A phenylalanine, set between an alanine and a lysine in a loop, is the lone aromatic residue at this site on an NYN domain-containing protein from Pseudomonadota. The binder is a nanobody, numbered sequentially along its chain. Every structure and outcome here is a computed prediction, and none comes from an assay.

Target sequence: MAKIDNKPTPTPISTPDEKSPSTVTYRDLAFKSRTLVLADGRNFAVAQGRIQTGDSALIAFLEKHPEFQREFDSAAGA

Starting design: QVQLVESGGGLVQAEGSLRLSCLVSGDIDFHGAMGWYRQAPGKQREFVARIYALGDTDYADSVRGRFTISKDNSKKTLYLQMGSLQPEDTAVYYCRLYYRRSYWGQGTQVTVSS

Predicted complex (target, then binder):
Amino acid sequence: MAKIDNKPTPTPISTPDEKSPSTVTYRDLAFKSRTLVLADGRNFAVAQGRIQTGDSALIAFLEKHPEFQREFDSAAGA
Amino acid sequence: QVQLVESGGGLVQAEGSLRLSCLVSGDIDFHGAMGWYRQAPGKQREFVARIYALGDTDYADSVRGRFTISKDNSKKTLYLQMGSLQPEDTAVYYCRLYYRRSYWGQGTQVTVSS
């Protein structure tokens, strides 16, 4: 089954739209924008050098990743 | 032990230029993102500019087009070239290193007189 990118499809990279009470934010130290692909095949977007998530698998991945640093919730604008 | 030491601040006339430097010392990998922040009297510390490890940059709207962030990895030094300075740029400027946790310098004063 071949992949076809159709325009004008909005970016299909799924991000959790909803902030859950347990979401955390990470600063990407290497890239301002990129797509992370986890071992289970799920995609997560880094935008404006940040990624916010409540997903426990992504959190575990980011905590070990040398290019990401956790930000605490009042780091607006930075 | 990580230390960040800013230098290059001072008194400058409006429309003038300054170049700030931030030397990173210590036994860490110098591969993180770095940034400049500033705090004017009576205001919250605000973001000025950031450079990512692979060269992408961000700027606050108030400085875009006037300030340029850059780094020299071999010298472990971050720079901020500030042009077209105005009195509202007067602040203590802080260097930040994003490395597992953030490290901050002690700041360097920039004063722009009219």
């Amino acid at each position: 089954m071949a992949k076809i990118d159709n325009k004008p499809t909005p970016t299909p990279i799924s991000t959790p739209d909803e902030k859950s009470p347990s979401t955390v934010t990470y600063r990407d130290l290497a890239f301002k924008s990129r797509t992370l692909v986890l071992a289970d095949g799920r995609n997560f977007a880094v935008a404006q050098g940040r990624i916010q998530t409540g997903d426990s698998a992504l959190i575990a991945f980011l905590e070990k990743h040398p290019e990401f640093q956790r930000e605490f919730d009042s780091a607006a604008g930075a | 032990q990580v230390q960040l030491v800013e230098s290059g601040g001072g008194l400058v006339q409006a429309e003038g230029s300054l170049r700030l430097s931030c030397l990173v010392s210590g036994d860490i990998d110098f591969h993180g993102a770095m940034g400049w922040y500033r705090q004017a009297p009576g205001k919250q510390r605000e973001f000025v500019a950031r450079i990512y490890a692979l060269g992408d940059t961000d700027y606050a709207d108030s400085v875009r087009g006037r300030f340029t962030i850059s780094k020299d990895n071999s010298k472990k030094t971050l720079y901020l070239q500030m042009g077209s300075l105005q009195p509202e740029d007067t602040a203590v400027y802080y260097c930040r290193l994003y490395y597992r946790r953030s490290y901050w310098g002690q700041g360097t004063q920039v004063t722009v007189s009219s």

## Round 1

Framed by the binder's CDR2, R50 lies against the like-charged target R27, while R96 and R101 in CDR3 graze target Q69. Is the R50Y, R96G, R101N variant worse at binding than the starting design?

Result: Yes, it is predicted to be worse. It cannot be placed reliably, so contacts offer no explanation.

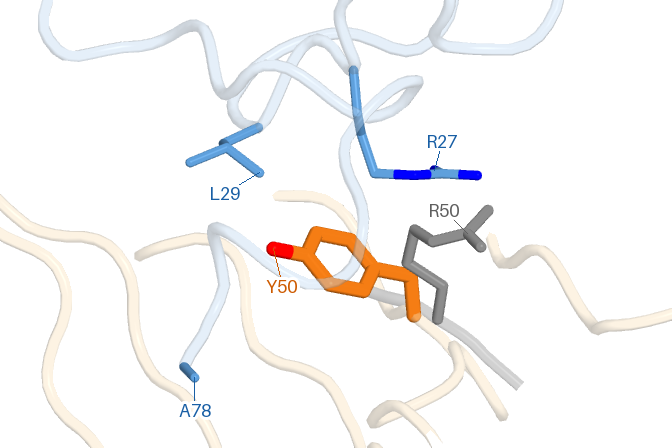
R50Y near target R27, L29 and A78, with the old side chain gray, the new one orange and target residues blue. These views use one predicted model apiece and draw its polar contacts as dashes; the description keeps to bonds found in a majority of the models.

## Round 2

In CDR3, R96 brushes target Q69 and A78, and R100 brushes target P66 and Q69. If we swap in R96E and R100S, does the binder hold on differently?

Result: Yes, it is predicted to lose hold. Its position is uncertain, and neither replacement can be singled out.

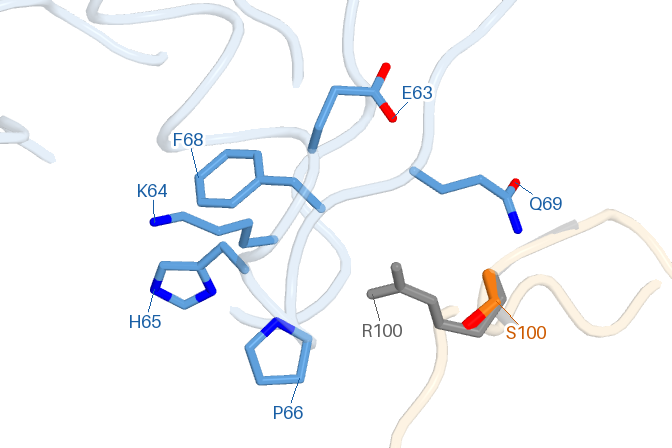
R100S, laid onto the earlier pose, near target P66 and Q69.

## Round 3

The binder's Y52 hydrogen-bonds to target R27 and rests on target D28 through K32 and G49. A33 in CDR1 meets target L29, and T57's backbone bonds to target K32. Do A33S, Y52G and T57R together weaken or strengthen the association?

Result: They weaken it in the model, leaving no dependable placement. Losing the broad tyrosine ring is a plausible cause.

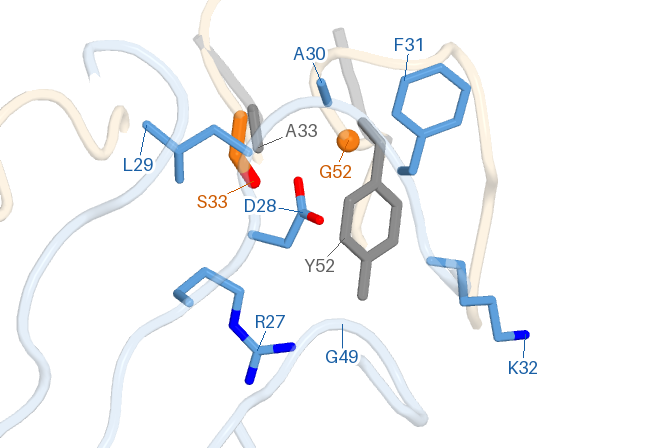
Y52G and A33S, laid onto the earlier pose, beside target R27 through K32.

## Round 4

The binder's R101 only skims target Q69. Is R101L worse at binding than the working design?

Result: No, predicted binding is about equivalent, though the placement is unreliable. The arginine probably contributes little, and it stays.

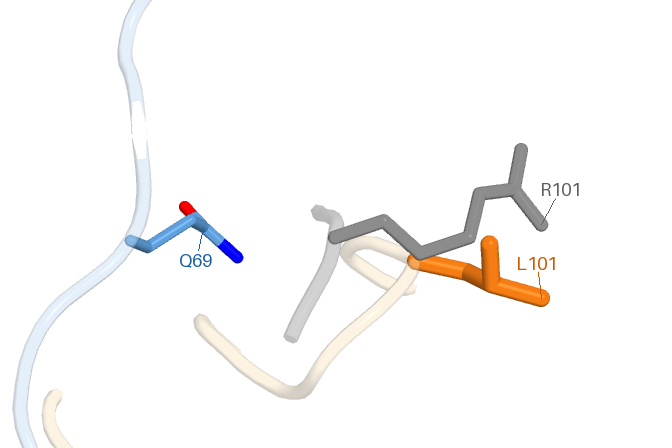
R101L near target Q69.

## Round 5

The binder's A33 touches target L29, while D56 leans on target K32 and hydrogen-bonds to its backbone. With A33Y and D56W, does the hold change?

Result: Yes, the predicted hold loosens, and no trustworthy arrangement emerges. Two large rings may crowd the site, or the aspartate's bond may be missed.

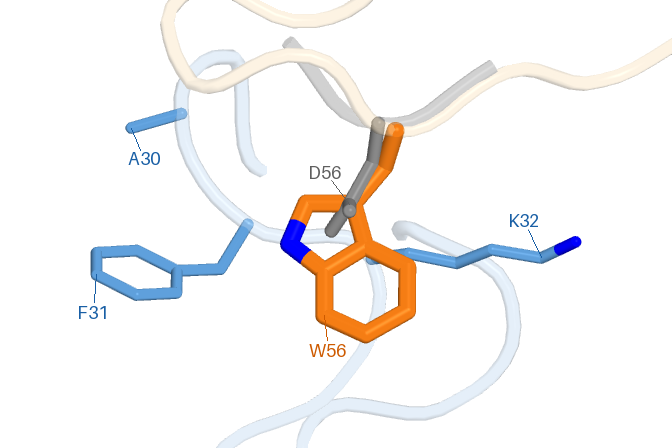
D56W beside target A30, F31 and K32.

## Round 6

The binder's Y52 spans the target loop, and Y98 in CDR3 rests on target L29. Do Y52L and Y98E weaken or strengthen the association?

Result: They are predicted to weaken it. The complex is poorly defined, but leucine may cover the loop less well than a flat ring.

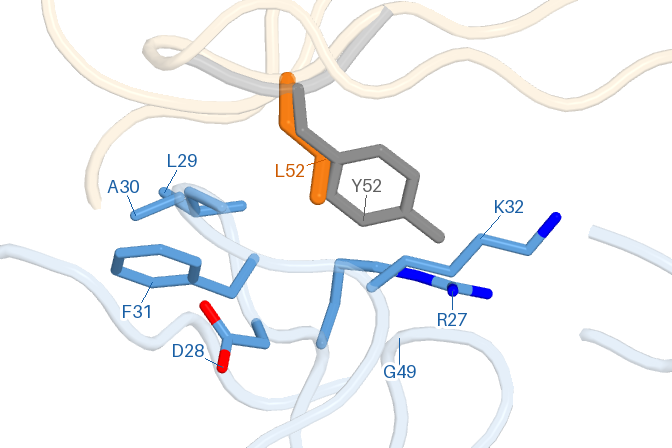
Y52L, laid onto the earlier pose, beside target R27 through K32.

## Round 7

Besides covering the loop, the binder's Y52 hydrogen-bonds to target R27. Is Y52W alone worse at binding?

Result: No, it is predicted to be better and becomes the working design. The binder shifts, with W52 against target A30, F31, K32 and G49, and A53 gaining a backbone bond to target A30. The hydrogen bond to R27 goes, as do a few neighboring contacts, so the larger ring's fit apparently outweighs them.

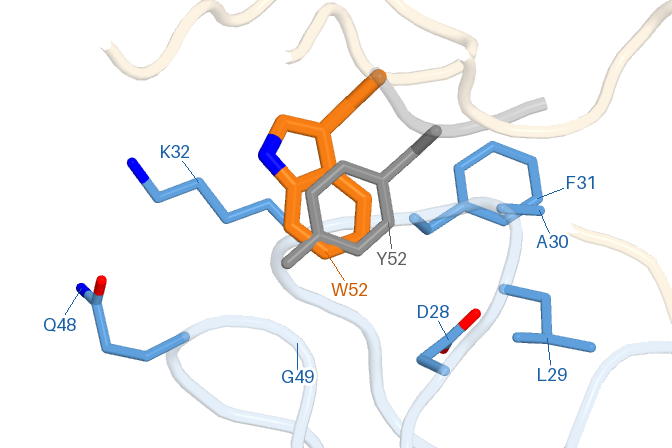
Y52W beside target A30, F31, K32 and G49.

## Round 8

The binder's A33 now shares a backbone hydrogen bond with target L29, Y98 rests on that same leucine, and R101 grazes target Q69. If we swap in A33L, Y98E and R101G, does the binder hold on differently?

Result: Yes, its predicted hold is far better, and all three carry forward. L33 nestles against target R27 and L29. E98 forms a salt bridge with R27, despite lying near the like-charged target E71, and G101's backbone bonds to Q69. As the binder shifts, A53 lets go of target A30 and F31, while W52 gains hydrogen bonds to the backbone of target D28 and F31.

Nonpolar contact and charge pairing probably both help, though credit cannot be divided. Y98E also appears in round 6, so its company evidently matters.

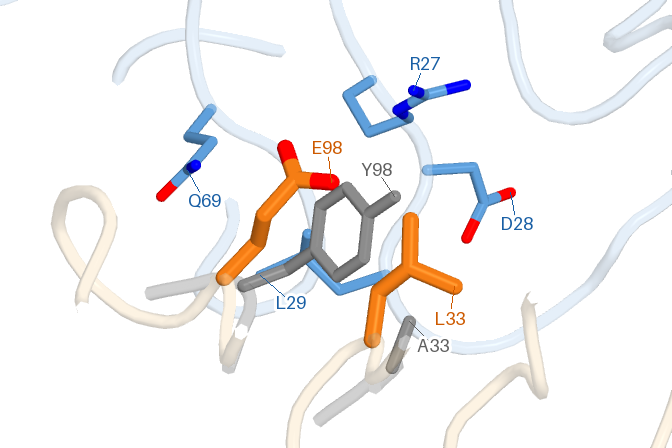
Y98E and A33L near target R27 and L29, with the old binder laid onto the new pose.

## Round 9

The binder's W52 bonds to the target loop's backbone, L54 touches target F31 and shares a backbone bond with target A30, and E98 pairs with target R27. Do W52Y, L54D and E98Y weaken or strengthen the association?

Result: They greatly weaken the predicted association. The binder shifts, Y52 and D54 lack their predecessors' hydrogen bonds, and Y98 returns to target L29 without a salt bridge. A charged aspartate is also likely a poor neighbor for F31.

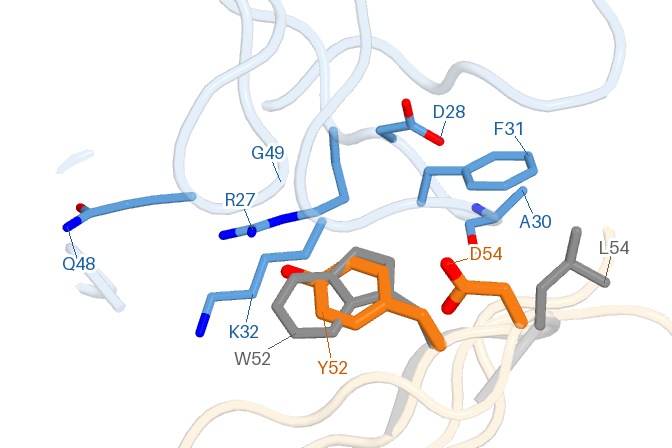
W52Y and L54D beside target A30, F31 and K32.

## Round 10

H31 in the binder's CDR1 has no lasting target contact, while L54 sits against target F31. Is the H31K, L54F variant worse at binding?

Result: No, it is predicted to be better, and both replacements are kept. In a shifted pose, F54 retains the backbone bond to target A30 and lies against both A30 and F31, whereas K31 merely brushes target L29. The added aromatic surface is the likelier reason, though it is not tested alone.

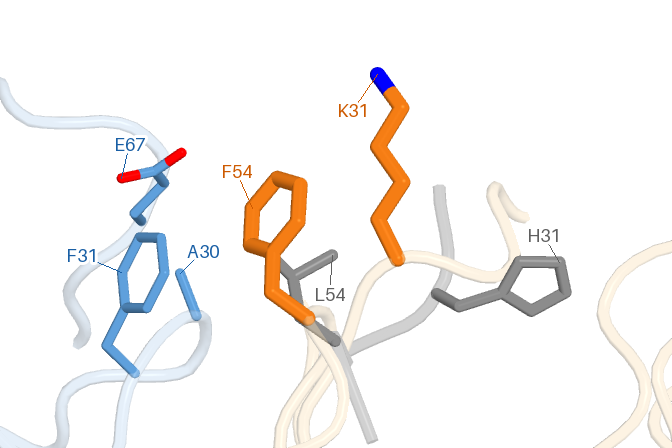
L54F and H31K, with target A30, F31 and E67.

## Round 11

The binder's D58 forms a salt bridge with target K32, and G101's backbone bonds to target Q69. With D58R and G101E, does the hold change?

Result: Yes, the modelled hold is far poorer. Both new residues make only glancing contact, and W52 loses its bond to target F31. Replacing the lysine's negative partner with a positive charge is a likely cost, and glutamate may disturb the backbone shape that glycine allows.

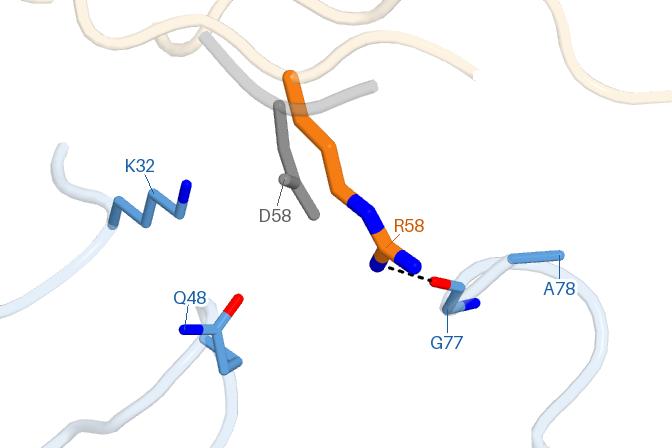
D58R near target K32 and A78.

## Round 12

The binder's R100 now hydrogen-bonds to target Q69 through its backbone. Does R100K weaken or strengthen the association?

Result: Neither, by prediction, so R100 stays. Lysine keeps the charge and the bond, as expected of a main-chain contact.

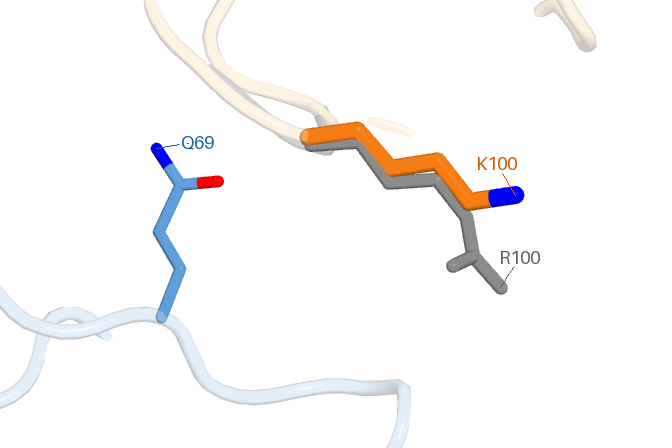
R100K near target Q69.

## Round 13

The binder's L33 lies against target R27 and L29, while S102 in CDR3 no longer has a steady contact. Is the L33Q, S102T variant worse at binding?

Result: Yes, it is predicted to be far worse. Q33 hydrogen-bonds to R27 and still meets L29, T102 grazes target Q69, and D58 rests less closely on target K32. The new bond seemingly cannot repay the loss of leucine's nonpolar surface.

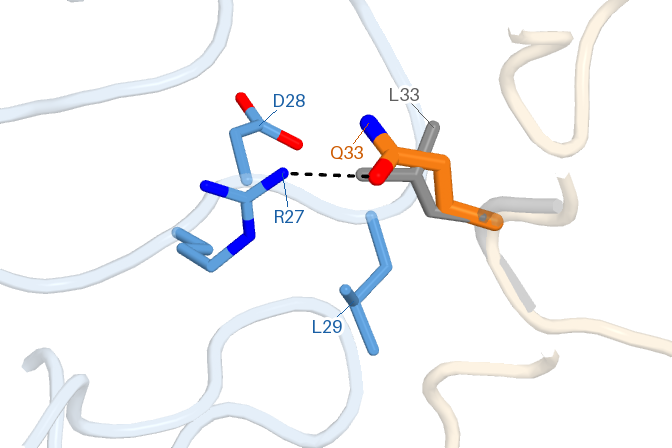
L33Q beside target R27, D28 and L29.

## Round 14

The binder's W52 covers target L29 through K32 and G49, and D58 pairs with K32. If we swap in W52A and D58S, does the binder hold on differently?

Result: Yes, it loses much of its predicted hold and has no reliable placement. Removing both the central ring and a charge partner probably leaves the loop poorly anchored.

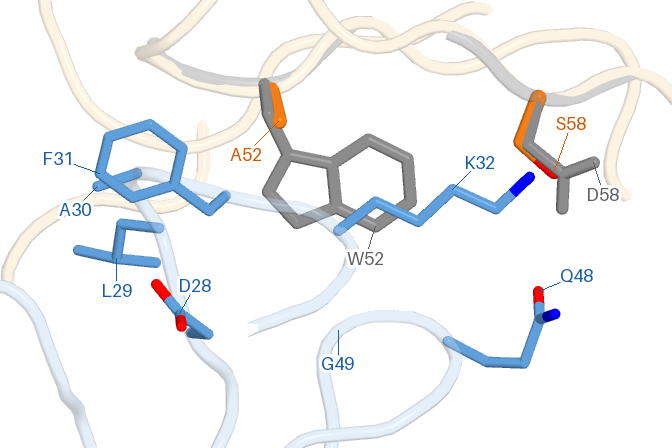
W52A and D58S, laid onto the earlier pose, near target L29 through K32.

## Round 15

The binder's T57 lightly touches target K32, and Y99 in CDR3 skims target L29 and Q69. Do T57D and Y99L weaken or strengthen the association?

Result: They weaken it in the model. Yet D57 gains a backbone bond to K32, L99 keeps the light contacts, and W52 reaches target Q48. The contacts do not explain the decline.

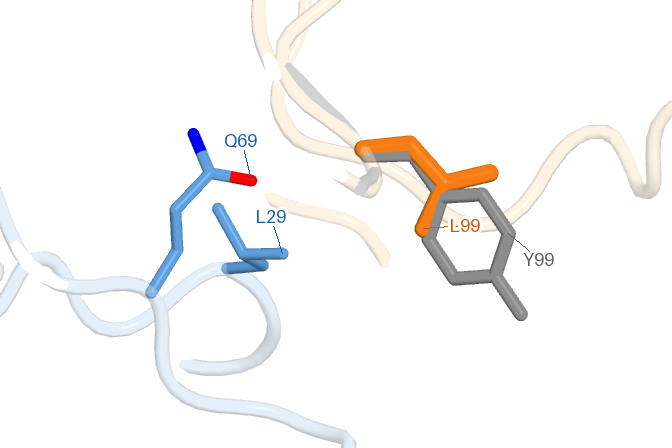
Y99L near target L29 and Q69.

## Round 16

The binder's L33 meets target R27 and L29, and T57 grazes target K32. Is the L33F, T57I variant worse at binding?

Result: Yes, predicted binding is far worse. Both positions keep their partners, but E98 loses its salt bridge with R27. The bulkier ring may force that pair apart.

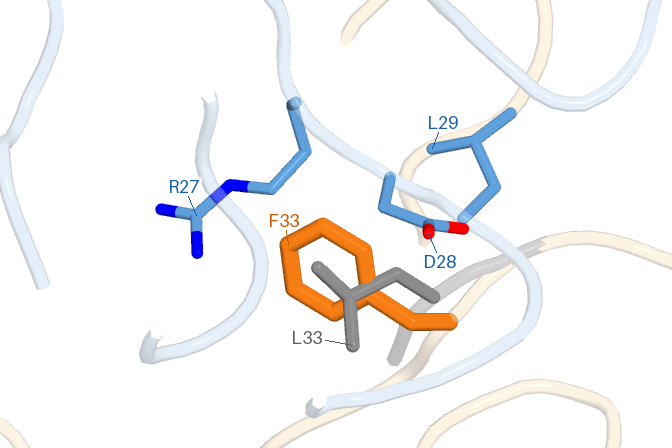
L33F beside target R27, D28 and L29.

## Round 17

I28 in the binder's CDR1 makes no consistent target contact, and R100's backbone bonds to target Q69. With I28T and R100K, does the hold change?

Result: Not really; the prediction is much as before, and neither is adopted. T28 stays clear of the target, and K100 preserves the bond.

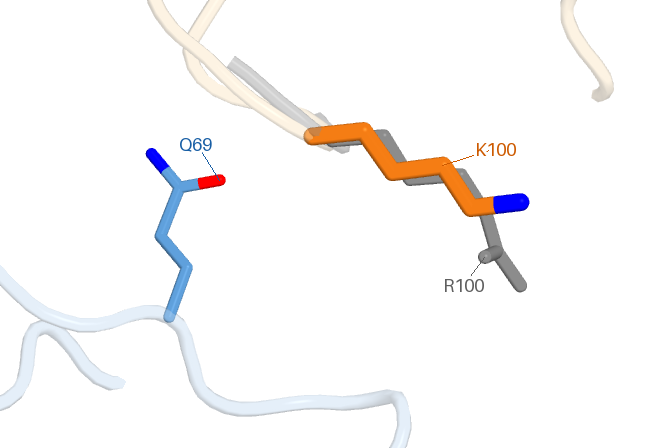
R100K near target Q69.

## What the target wants

The best design comes from round 10 and carries H31K, A33L, Y52W, L54F, Y98E and R101G. It is predicted to bind far better than the start, with a confidently modelled interface.

Final design: QVQLVESGGGLVQAEGSLRLSCLVSGDIDFKGLMGWYRQAPGKQREFVARIWAFGDTDYADSVRGRFTISKDNSKKTLYLQMGSLQPEDTAVYYCRLEYRGSYWGQGTQVTVSS

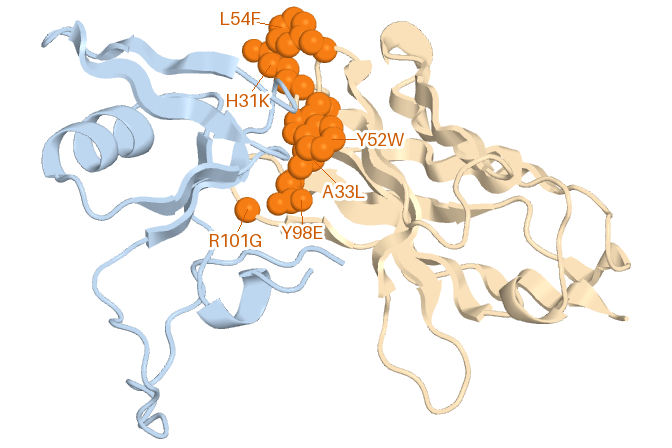
The final complex, with the target pale blue, the binder pale orange and side chains changed from the start as orange spheres.

The predictions favor a binder that covers the target's L29 to K32 loop with aromatic rings. Tryptophan at binder position 52 has the clearest support, and phenylalanine at 54 suits target F31. Around them, the favored design places a medium-sized nonpolar leucine at 33, glutamate at 98 to pair with target R27, and aspartates at 56 and 58 beside target K32. Target Q69 is held through the backbone of binder residues 100 and 101, with arginine or lysine at the first and glycine at the second.

The predictions disfavor small or aliphatic residues at 52, polar or aromatic ones at 33, aspartate at 54 and a positive charge at 58. These warnings come from combined replacements, so each is an inference.